# A minibinder and its variants against a Collinsella ERCC4 domain-containing protein

The starting design is a helical minibinder of 66 residues that lies across strands and loops of its target, an ERCC4 domain-containing protein from Collinsella.

Starting binder: SELAALLSFMRRQNPDPREAARSTKRESLERALKAAGVTEEDIAEELRKDPELGAWLERFFRALNA

Target: MLIVDSRQKAGKHVTKNKWWMEHRVPLVTMKLDFGDYQRPGSNISIDTKNSIQELVMDVGRDHARFVRECERAAAAGYRLLVLVESNEKYNDPAQLERWVSDVCKRCRMCSTPREKGRRCRRGTRPMQGQTLVKILATLEKKYGVRFEFTSKRNCAKRICEVLGIEYQ

This is the structural model for those sequences.
């Protein structure tokens, strides 16, 4: 059985919920102390992010809260896996290093990707892939948290594989 | 057993069975148990193996169904 955190917003996880229903994965909705998905008998807790930009907010702006979650998981004997719905190519740090902030993708103030985030004409200096790669490596070393990237299409299946949940 | 793991997980998440019941969606639990083919006899057998868990679960289901 897959345990789903009861604080998840309805309508935000339709693709994953449909996949689990179609593949006969029983779901139990209840409050979790950390992460979004667990399996009874596993010491892994999965925390999903819907984009790299959401990950950036958690490890940057919301860093202290994210670290406290990592610490709660560790204190309970769990390994926290942050599973990011993006492109699985980003499991390669060299590919993630090239990631450009969504803020800069929509901004027309800079003419090249190399300028984005270095001399921000807007003054906001959005985090880029070069900084993100270093931050994730530091968090893994300090707190034992792991980061993985998957497509939205494959996310529900990957959750089952990580937790050892049978499907079909 | 996977059922034993689930029942122990529920108590571990919240040692107070009334609080655990408030934070659990009853229909999701009932559907999951049915879909897994779990019978009342299966639950009763697990509770006989662990009477303290049995006492906790009795209070949990009472609160869940109130």
């Amino acid at each position: 059985m897959l345990i789903v955190d009861s604080r998840q917003k309805a309508g935000k996880h339709v693709t994953k919920n449909k996949w689990w229903m179609e593949h006969r994965v029983p779901l139990v909705t209840m409050k979790l102390d950390f992460g979004d998905y667990q399996r009874p008998g596993s010491n892994i807790s999965i925390d999903t992010k819907n984009s790299i930009q959401e990950l950036v907010m958690d490890v940057g702006r919301d860093h202290a809260r994210f670290v406290r979650e990592c610490e709660r998981a560790a204190a309970a004997g769990y390994r926290l896996l942050v599973l990011v719905e993006s492109n699985e190519k980003y499991n390669d740090p060299a590919q993630l290093e090239r990631w450009v902030s969504d803020v800069c993708k929509r901004c027309r103030m800079c003419s090249t990707p190399r300028e984005k985030g270095r001399r921000c004409r807007r003054g906001t200096r959005p985090m880029q892939g070069q900084t993100l790669v270093k931050i994730l490596a530091t968090l893994e070393k300090k707190y034992g948290v792991r980061f993985e990237f998957t497509s939205k299409r494959n996310c529900a299946k990957r959750i089952c594989e990580v937790l050892g949940i049978e499907y079909q | 057993s996977e059922l034993a793991a689930l029942l122990s997980f529920m108590r571990r998440q919240n040692p107070d069975p009334r609080e655990a019941a408030r934070s659990t969606k009853r229909e999701s639990l009932e559907r999951a148990l049915k879909a897994a083919g779990v019978t009342e006899e299966d639950i009763a057998e697990e509770l006989r193996k662990d009477p303290e868990l049995g006492a906790w679960l009795e209070r949990f289901f009472r609160a869940l169904n109130a």

On the binder's first helix, Ala5, Leu6, Phe9 and Met10 cover a nonpolar patch made of target Met1, Ile3, Met30, Leu32 and Pro40. Binder Ser23 and Lys25 form backbone-to-backbone hydrogen bonds with target Lys31 and Thr29, respectively, and Thr24 between them rests on target Met30. On the binder's third helix, Ser28 hydrogen-bonds to the backbone of target Thr29, while Leu29 and Ala32 meet target Val28 and Met1.

All structures and binding outcomes here are computed rather than measured. Each variant is built on and compared with the baseline, the best design so far.

## Leu6 to Val

How does Leu6 to Val change affinity for the target? It is predicted to lower it sharply, so Leu6 stays.

Leucine reaches from the first helix to target Met1 and Pro40. With valine, the binder cannot be placed reliably on the target. Valine's shorter reach and poorer fit to a helix are both plausible causes.

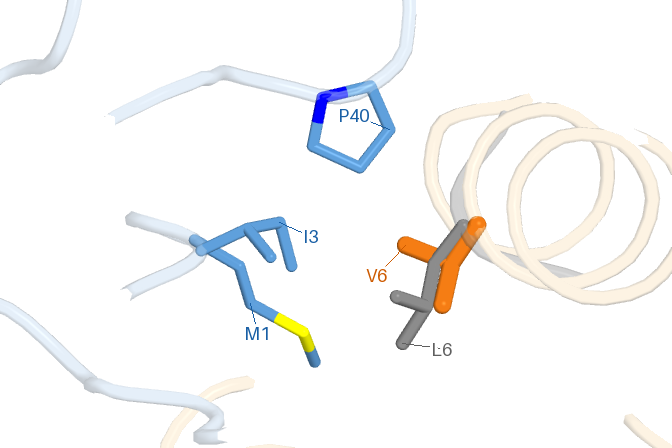
Leu6 to Val near target Met1, Ile3 and Pro40, with the old side chain gray, the new one orange and target residues blue. Dashes in these pictures mark polar contacts in a single prediction; the discussion ignores those that don't recur across predictions.

## Phe9 to Val

Is the Phe9 to Val variant a poorer binder than the baseline? Yes, it is predicted to be far poorer, and Phe9 stays.

The ring spans target Ile3, Met30, Leu32 and Pro40, whereas valine reaches only Ile3. Neighbors on the first helix gain contacts, but binder Ser23 loses its hydrogen bond to target Lys31. Valine seems too short for this patch.

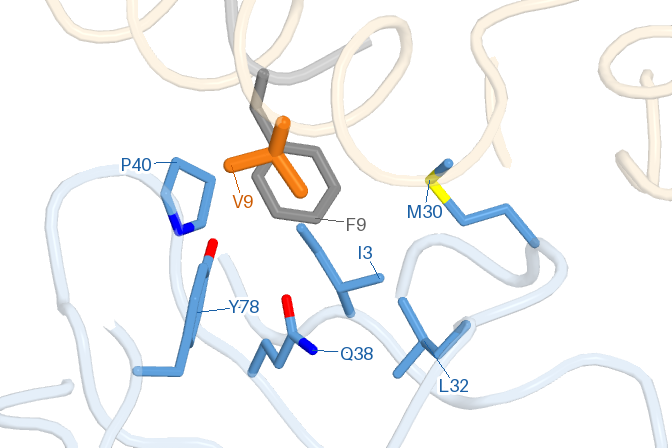
Phe9 to Val among target Ile3, Met30, Leu32 and Pro40.

## Ala35 to Ile

Would Ala35 to Ile improve, impair or maintain binding? It is expected to improve it, and this variant becomes the baseline.

Alanine, on the third helix, only grazes target Pro26. Isoleucine lies against both Pro26 and Arg24, probably burying more nonpolar surface. Elsewhere, binder Glu2 gains a salt bridge to target Arg39.

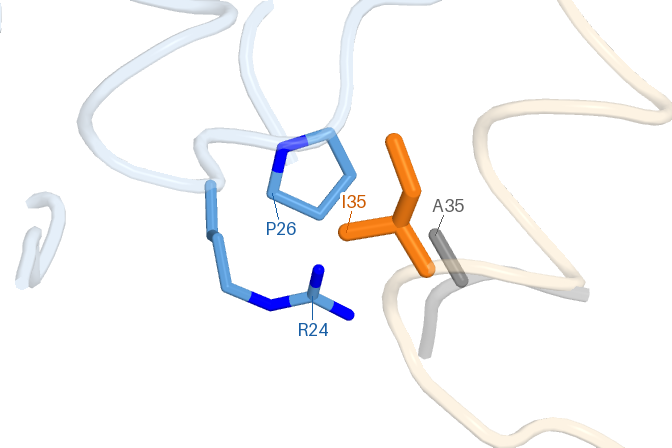
Ala35 to Ile beside target Arg24 and Pro26.

## Arg26 to Lys

Which way, if any, does binding move with Arg26 to Lys? Predicted binding moves upward, so Lys26 joins Ile35 in the baseline.

Both side chains are positively charged, and neither makes lasting contact with the target from this third-helix position. Nearby, binder Ser28 gains packing against target Thr29, but the contacts do not clearly explain the improvement.

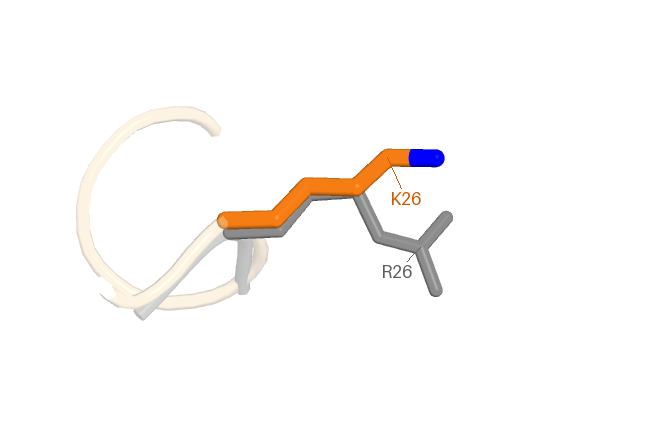
Arg26 to Lys, with no target residue near enough to draw.

## Ser23 to Trp

What does Ser23 to Trp do to affinity? Computed affinity falls steeply, and the baseline keeps serine.

At this second-helix position, the backbone hydrogen bond to target Lys31 gives way to one with target Ser6, and tryptophan leans on target Arg7 and Lys31. The bulky ring may pull the binder's backbone out of a pairing that the new contacts cannot replace.

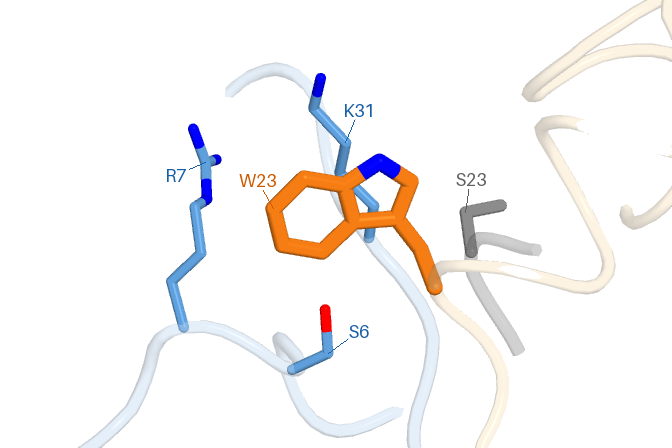
Ser23 to Trp with target Ser6, Arg7 and Lys31.

## Leu6 to Phe

Does Leu6 to Phe make a poorer binder than the baseline? Yes, it is modelled as poorer and is set aside.

Phenylalanine keeps leucine's contacts with target Met1 and Pro40 and adds Ile3 and Val28, while binder Ser28 loses its packing against target Thr29. Taken with the valine result, this suggests a site fitted to leucine's size and shape, where touching more residues need not help.

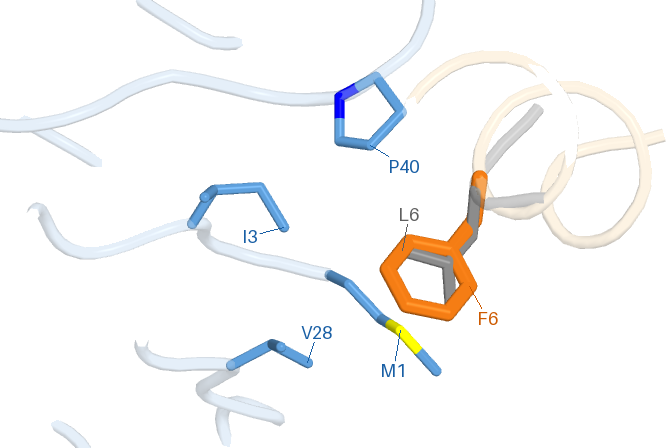
Leu6 to Phe among target Met1, Ile3, Val28 and Pro40.

## Gln13 to Met

Is Gln13 to Met likely to improve, impair or maintain binding? The prediction is that it impairs it, so Gln13 stays.

In the baseline, this first-helix glutamine rests on target Met30. Methionine lies against target Leu32 and Asp33 instead, and binder Ile35 loses touch with target Arg24. A polar amide may suit this edge of the patch better than a nonpolar chain.

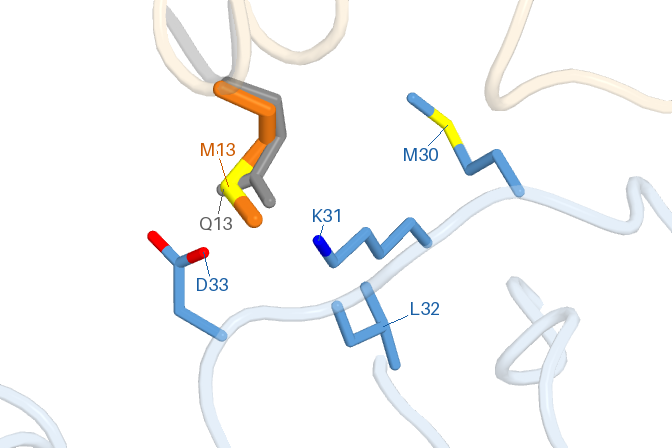
Gln13 to Met along target Met30, Lys31, Leu32 and Asp33.

## Ala32 to Met and Leu33 to Tyr

In which direction, if any, do Ala32 to Met and Leu33 to Tyr take binding? Far downward in the prediction, and neither is kept.

On the third helix, Ala32 sits against target Pro26 and Leu27, whereas methionine meets Met1, Val28 and Met30. Binder Leu33 skims target Met1, but tyrosine finds no stable partner. The binder shifts, and its Ala5 and Leu6 lose target Pro40 and Met1, respectively. Crowding is plausible, though this pair cannot show which mutation is responsible.

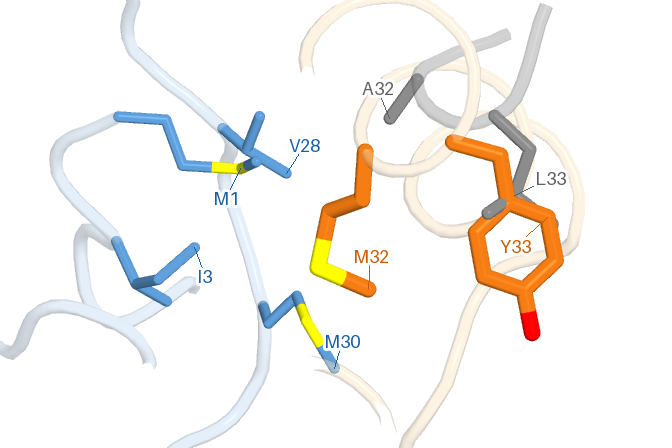
Ala32 to Met and Leu33 to Tyr near target Met1, Ile3, Val28 and Met30, with the old binder laid onto the new pose.

## Leu33 to Phe

How does Leu33 to Phe affect affinity? Predicted affinity is about unchanged, and the baseline stands.

Phenylalanine turns leucine's glancing touch on target Met1 into fuller packing. There appears to be room for this ring, but little to gain from it.

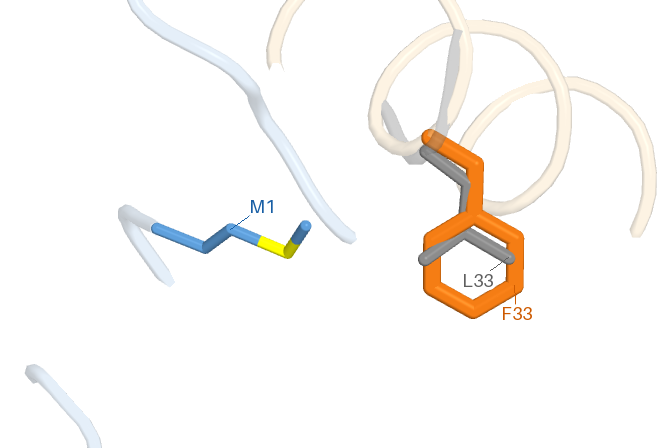
Leu33 to Phe beside target Met1.

## Gln13 to Trp

Is the Gln13 to Trp variant a weaker binder than the baseline? Yes, it is computed to be much weaker and is dropped.

Tryptophan trades glutamine's contact with target Met30 for Leu32, Asp33, Phe34 and Gln38. Binder Met10 also leaves target Met30, and the salt bridge from binder Glu2 disappears. As with methionine, a larger, less polar residue here seems to unsettle other contacts.

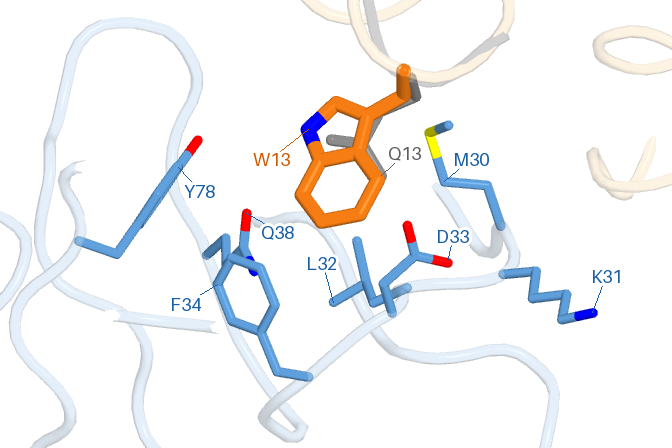
Gln13 to Trp near target Met30, Leu32, Asp33, Phe34 and Gln38.

## Gln13 to Asn

Should Gln13 to Asn improve, impair or maintain binding? It is expected to roughly maintain it, which leaves Gln13 in place.

The shorter amide gives up target Met30 but hydrogen-bonds to the backbone of target Lys31. That bond may offset packing lost here and at binder Met10, Ser28 and Ile35, consistent with a preference for modest polar side chains at this position.

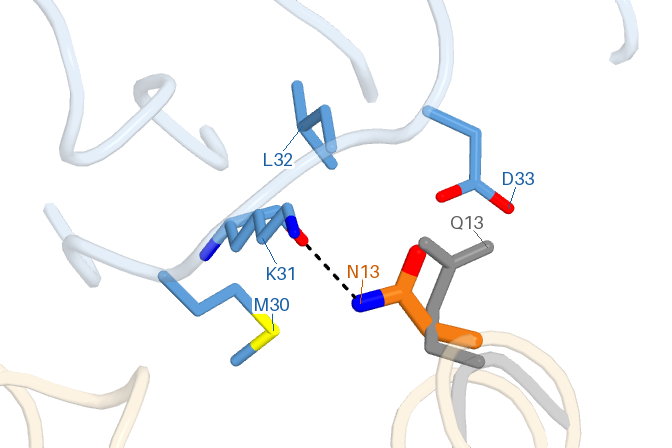
Gln13 to Asn along target Met30, Lys31, Leu32 and Asp33.

## Ser28 to Asp and Ala36 to Leu

Which way, if any, does binding shift with Ser28 to Asp and Ala36 to Leu? Modelled binding deteriorates greatly, so both third-helix mutations are discarded.

Aspartate loses serine's hydrogen bond to the backbone of target Thr29 and only brushes Leu27 and Val28. Leucine settles against target Met1 and Pro26, which alanine hardly reaches. The bond between binder Ser23 and target Lys31 also goes. A charged carboxylate is plausibly a poor substitute for a hydroxyl beside this strand, but neither mutation is tested alone.

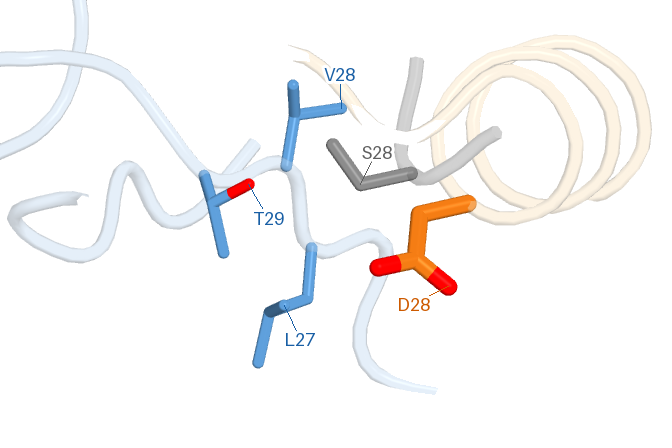
Ser28 to Asp beside target Leu27, Val28 and Thr29.

## Leu6 to Phe and Leu33 to Val

How do Leu6 to Phe and Leu33 to Val together change affinity? They are predicted to lower it, and both leucines stay.

Phenylalanine again adds target Ile3 and Val28 to the position's contacts, while valine, like leucine, scarcely meets target Met1. Since Leu6 to Phe also fares worse alone, it may account for the decline, and the smaller residue at binder position 33 brings no rescue.

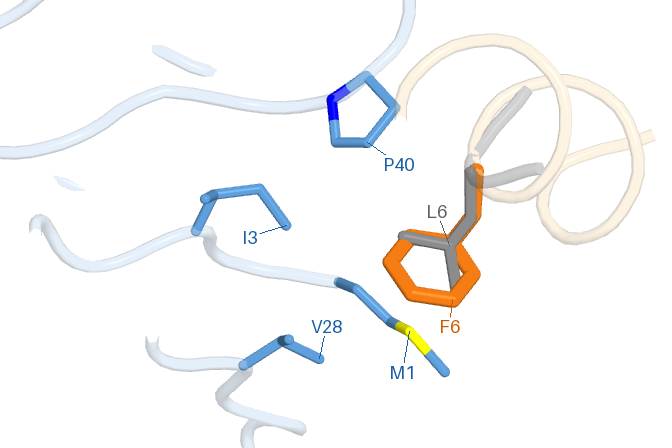
Leu6 to Phe in this paired variant, with target Met1, Ile3, Val28 and Pro40.

## Ala32 to Gln

Does the Ala32 to Gln variant bind less well than the baseline? Yes, its predicted binding is far poorer, and Ala32 is retained.

Glutamine keeps target Pro26, loses Leu27 and adds Met1 and Val28. Across the interface, binder Gln13 changes partners and binder Glu2 loses its salt bridge. Alanine probably lets the third helix sit close to the target, a reading that also fits the earlier pair containing Ala32 to Met.

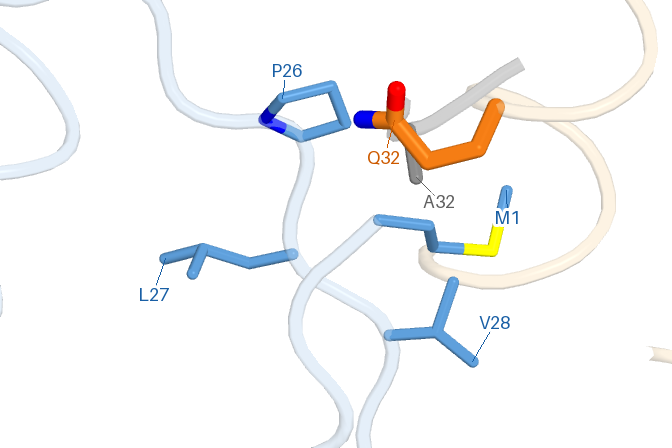
Ala32 to Gln among target Met1, Pro26, Leu27 and Val28.

## Leu33 to Trp and Val38 to Ile

Would Leu33 to Trp with Val38 to Ile improve, impair or maintain binding? The pair is expected to impair it and is not carried forward.

Tryptophan meets target Met1 more fully than leucine does. In the loop after the third helix, isoleucine stays at the fringe of that same methionine, as valine does. These contacts neither explain the decline nor assign it to one mutation.

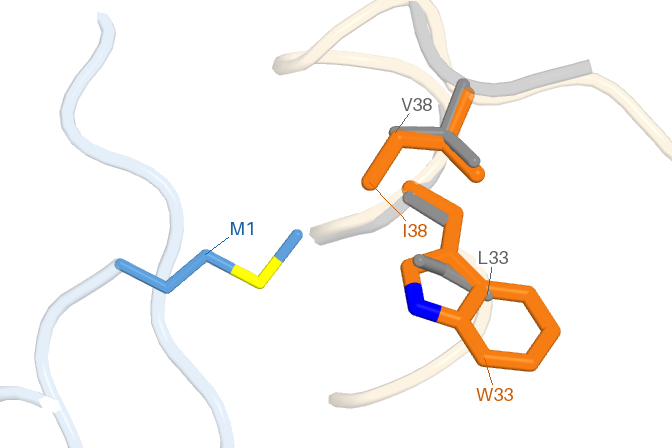
Leu33 to Trp and Val38 to Ile around target Met1.

## Ala5 to Asn and Ile35 to Trp

In what direction, if any, does binding change with Ala5 to Asn and Ile35 to Trp? The computed direction is downward, so the baseline holds.

Asparagine keeps alanine's contact with target Pro40 and adds Gly41. Tryptophan keeps isoleucine's contacts with target Arg24 and Pro26 and adds Val25. Binder Gln13 and Ser28, however, lose packing. Asparagine's low helix propensity or tryptophan's bulk could be the cause.

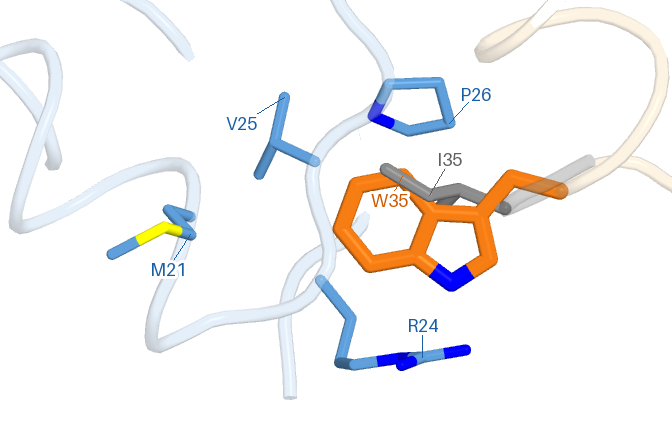
Ile35 to Trp near target Met21, Arg24, Val25 and Pro26.

## Phe9 to Leu

What happens to affinity with Phe9 to Leu? It is predicted to stay about the same, and Phe9 remains.

Leucine holds target Ile3 and Pro40 but releases Met30 and Leu32, while binder Gln13 picks up target Leu32 and a hydrogen bond to the backbone of Asp33. An aromatic ring thus seems optional. Reaching Pro40, which valine fails to do, may matter more.

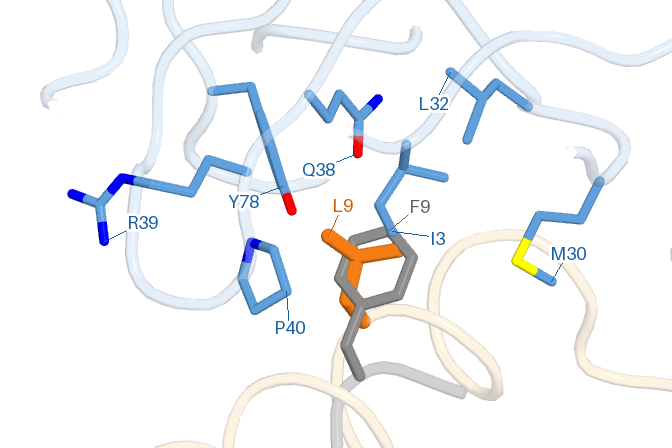
Phe9 to Leu among target Ile3, Met30, Leu32 and Pro40.

## Met10 to Leu and Thr24 to Val

Is the variant with Met10 to Leu and Thr24 to Val a poorer binder than the baseline? No, it is predicted to be a better one, and both mutations are kept.

Both positions, one on the first helix and one in a loop, contact target Met30 before and after, although binder Phe9 now loses target Leu32. Leucine is less flexible than methionine, and valine replaces threonine's hydroxyl with a methyl. Either change could suit the nonpolar side chain of Met30, and their effects cannot be separated.

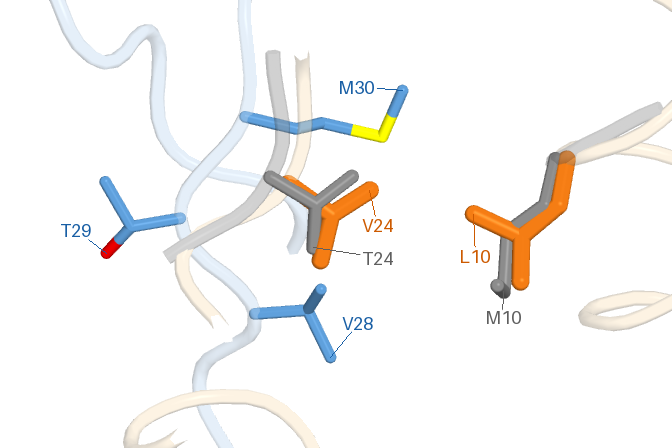
Met10 to Leu and Thr24 to Val beside target Val28, Thr29 and Met30.

## The design and its target

The best design overall carries Met10 to Leu, Thr24 to Val, Arg26 to Lys and Ala35 to Ile. It ranks far above the start, and its interface is predicted with confidence.

Its sequence: SELAALLSFLRRQNPDPREAARSVKKESLERALKIAGVTEEDIAEELRKDPELGAWLERFFRALNA

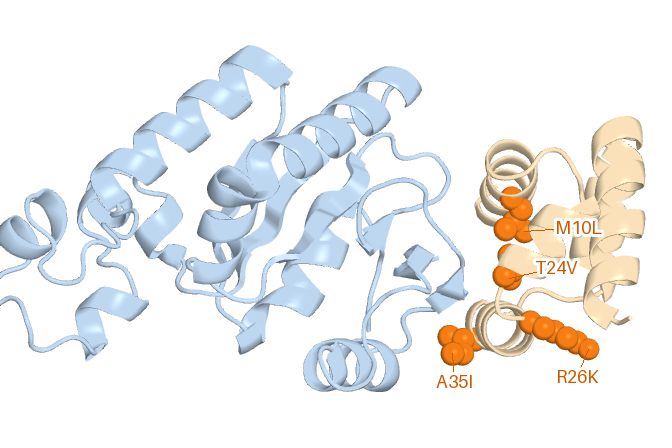
The whole final complex, with the target pale blue, the binder pale orange and side chains that differ from the start as orange spheres.

The predictions favor well-fitted nonpolar side chains on the binder: leucine at position 6 against target Met1 and Pro40, phenylalanine or leucine at 9 against target Ile3 and Pro40, the Leu10 and Val24 pair around target Met30, and isoleucine at 35 against target Arg24 and Pro26. Binder Leu29, never varied, covers target Val28.

They also favor hydrogen bonds to the target's backbone at Thr29 and Lys31, supplied by binder Ser23, Lys25 and Ser28. Binder position 13 does best with an amide, position 32 with alanine and position 26, for unclear reasons, with lysine over arginine.

On the binder, they argue against valine at 6 or 9, phenylalanine at 6, added bulk at 13, 23 or 32 and, less certainly, aspartate at 28. Larger side chains often touch more of this target while displacing other contacts, so the predictions favor additions that leave the rest of the interface seated.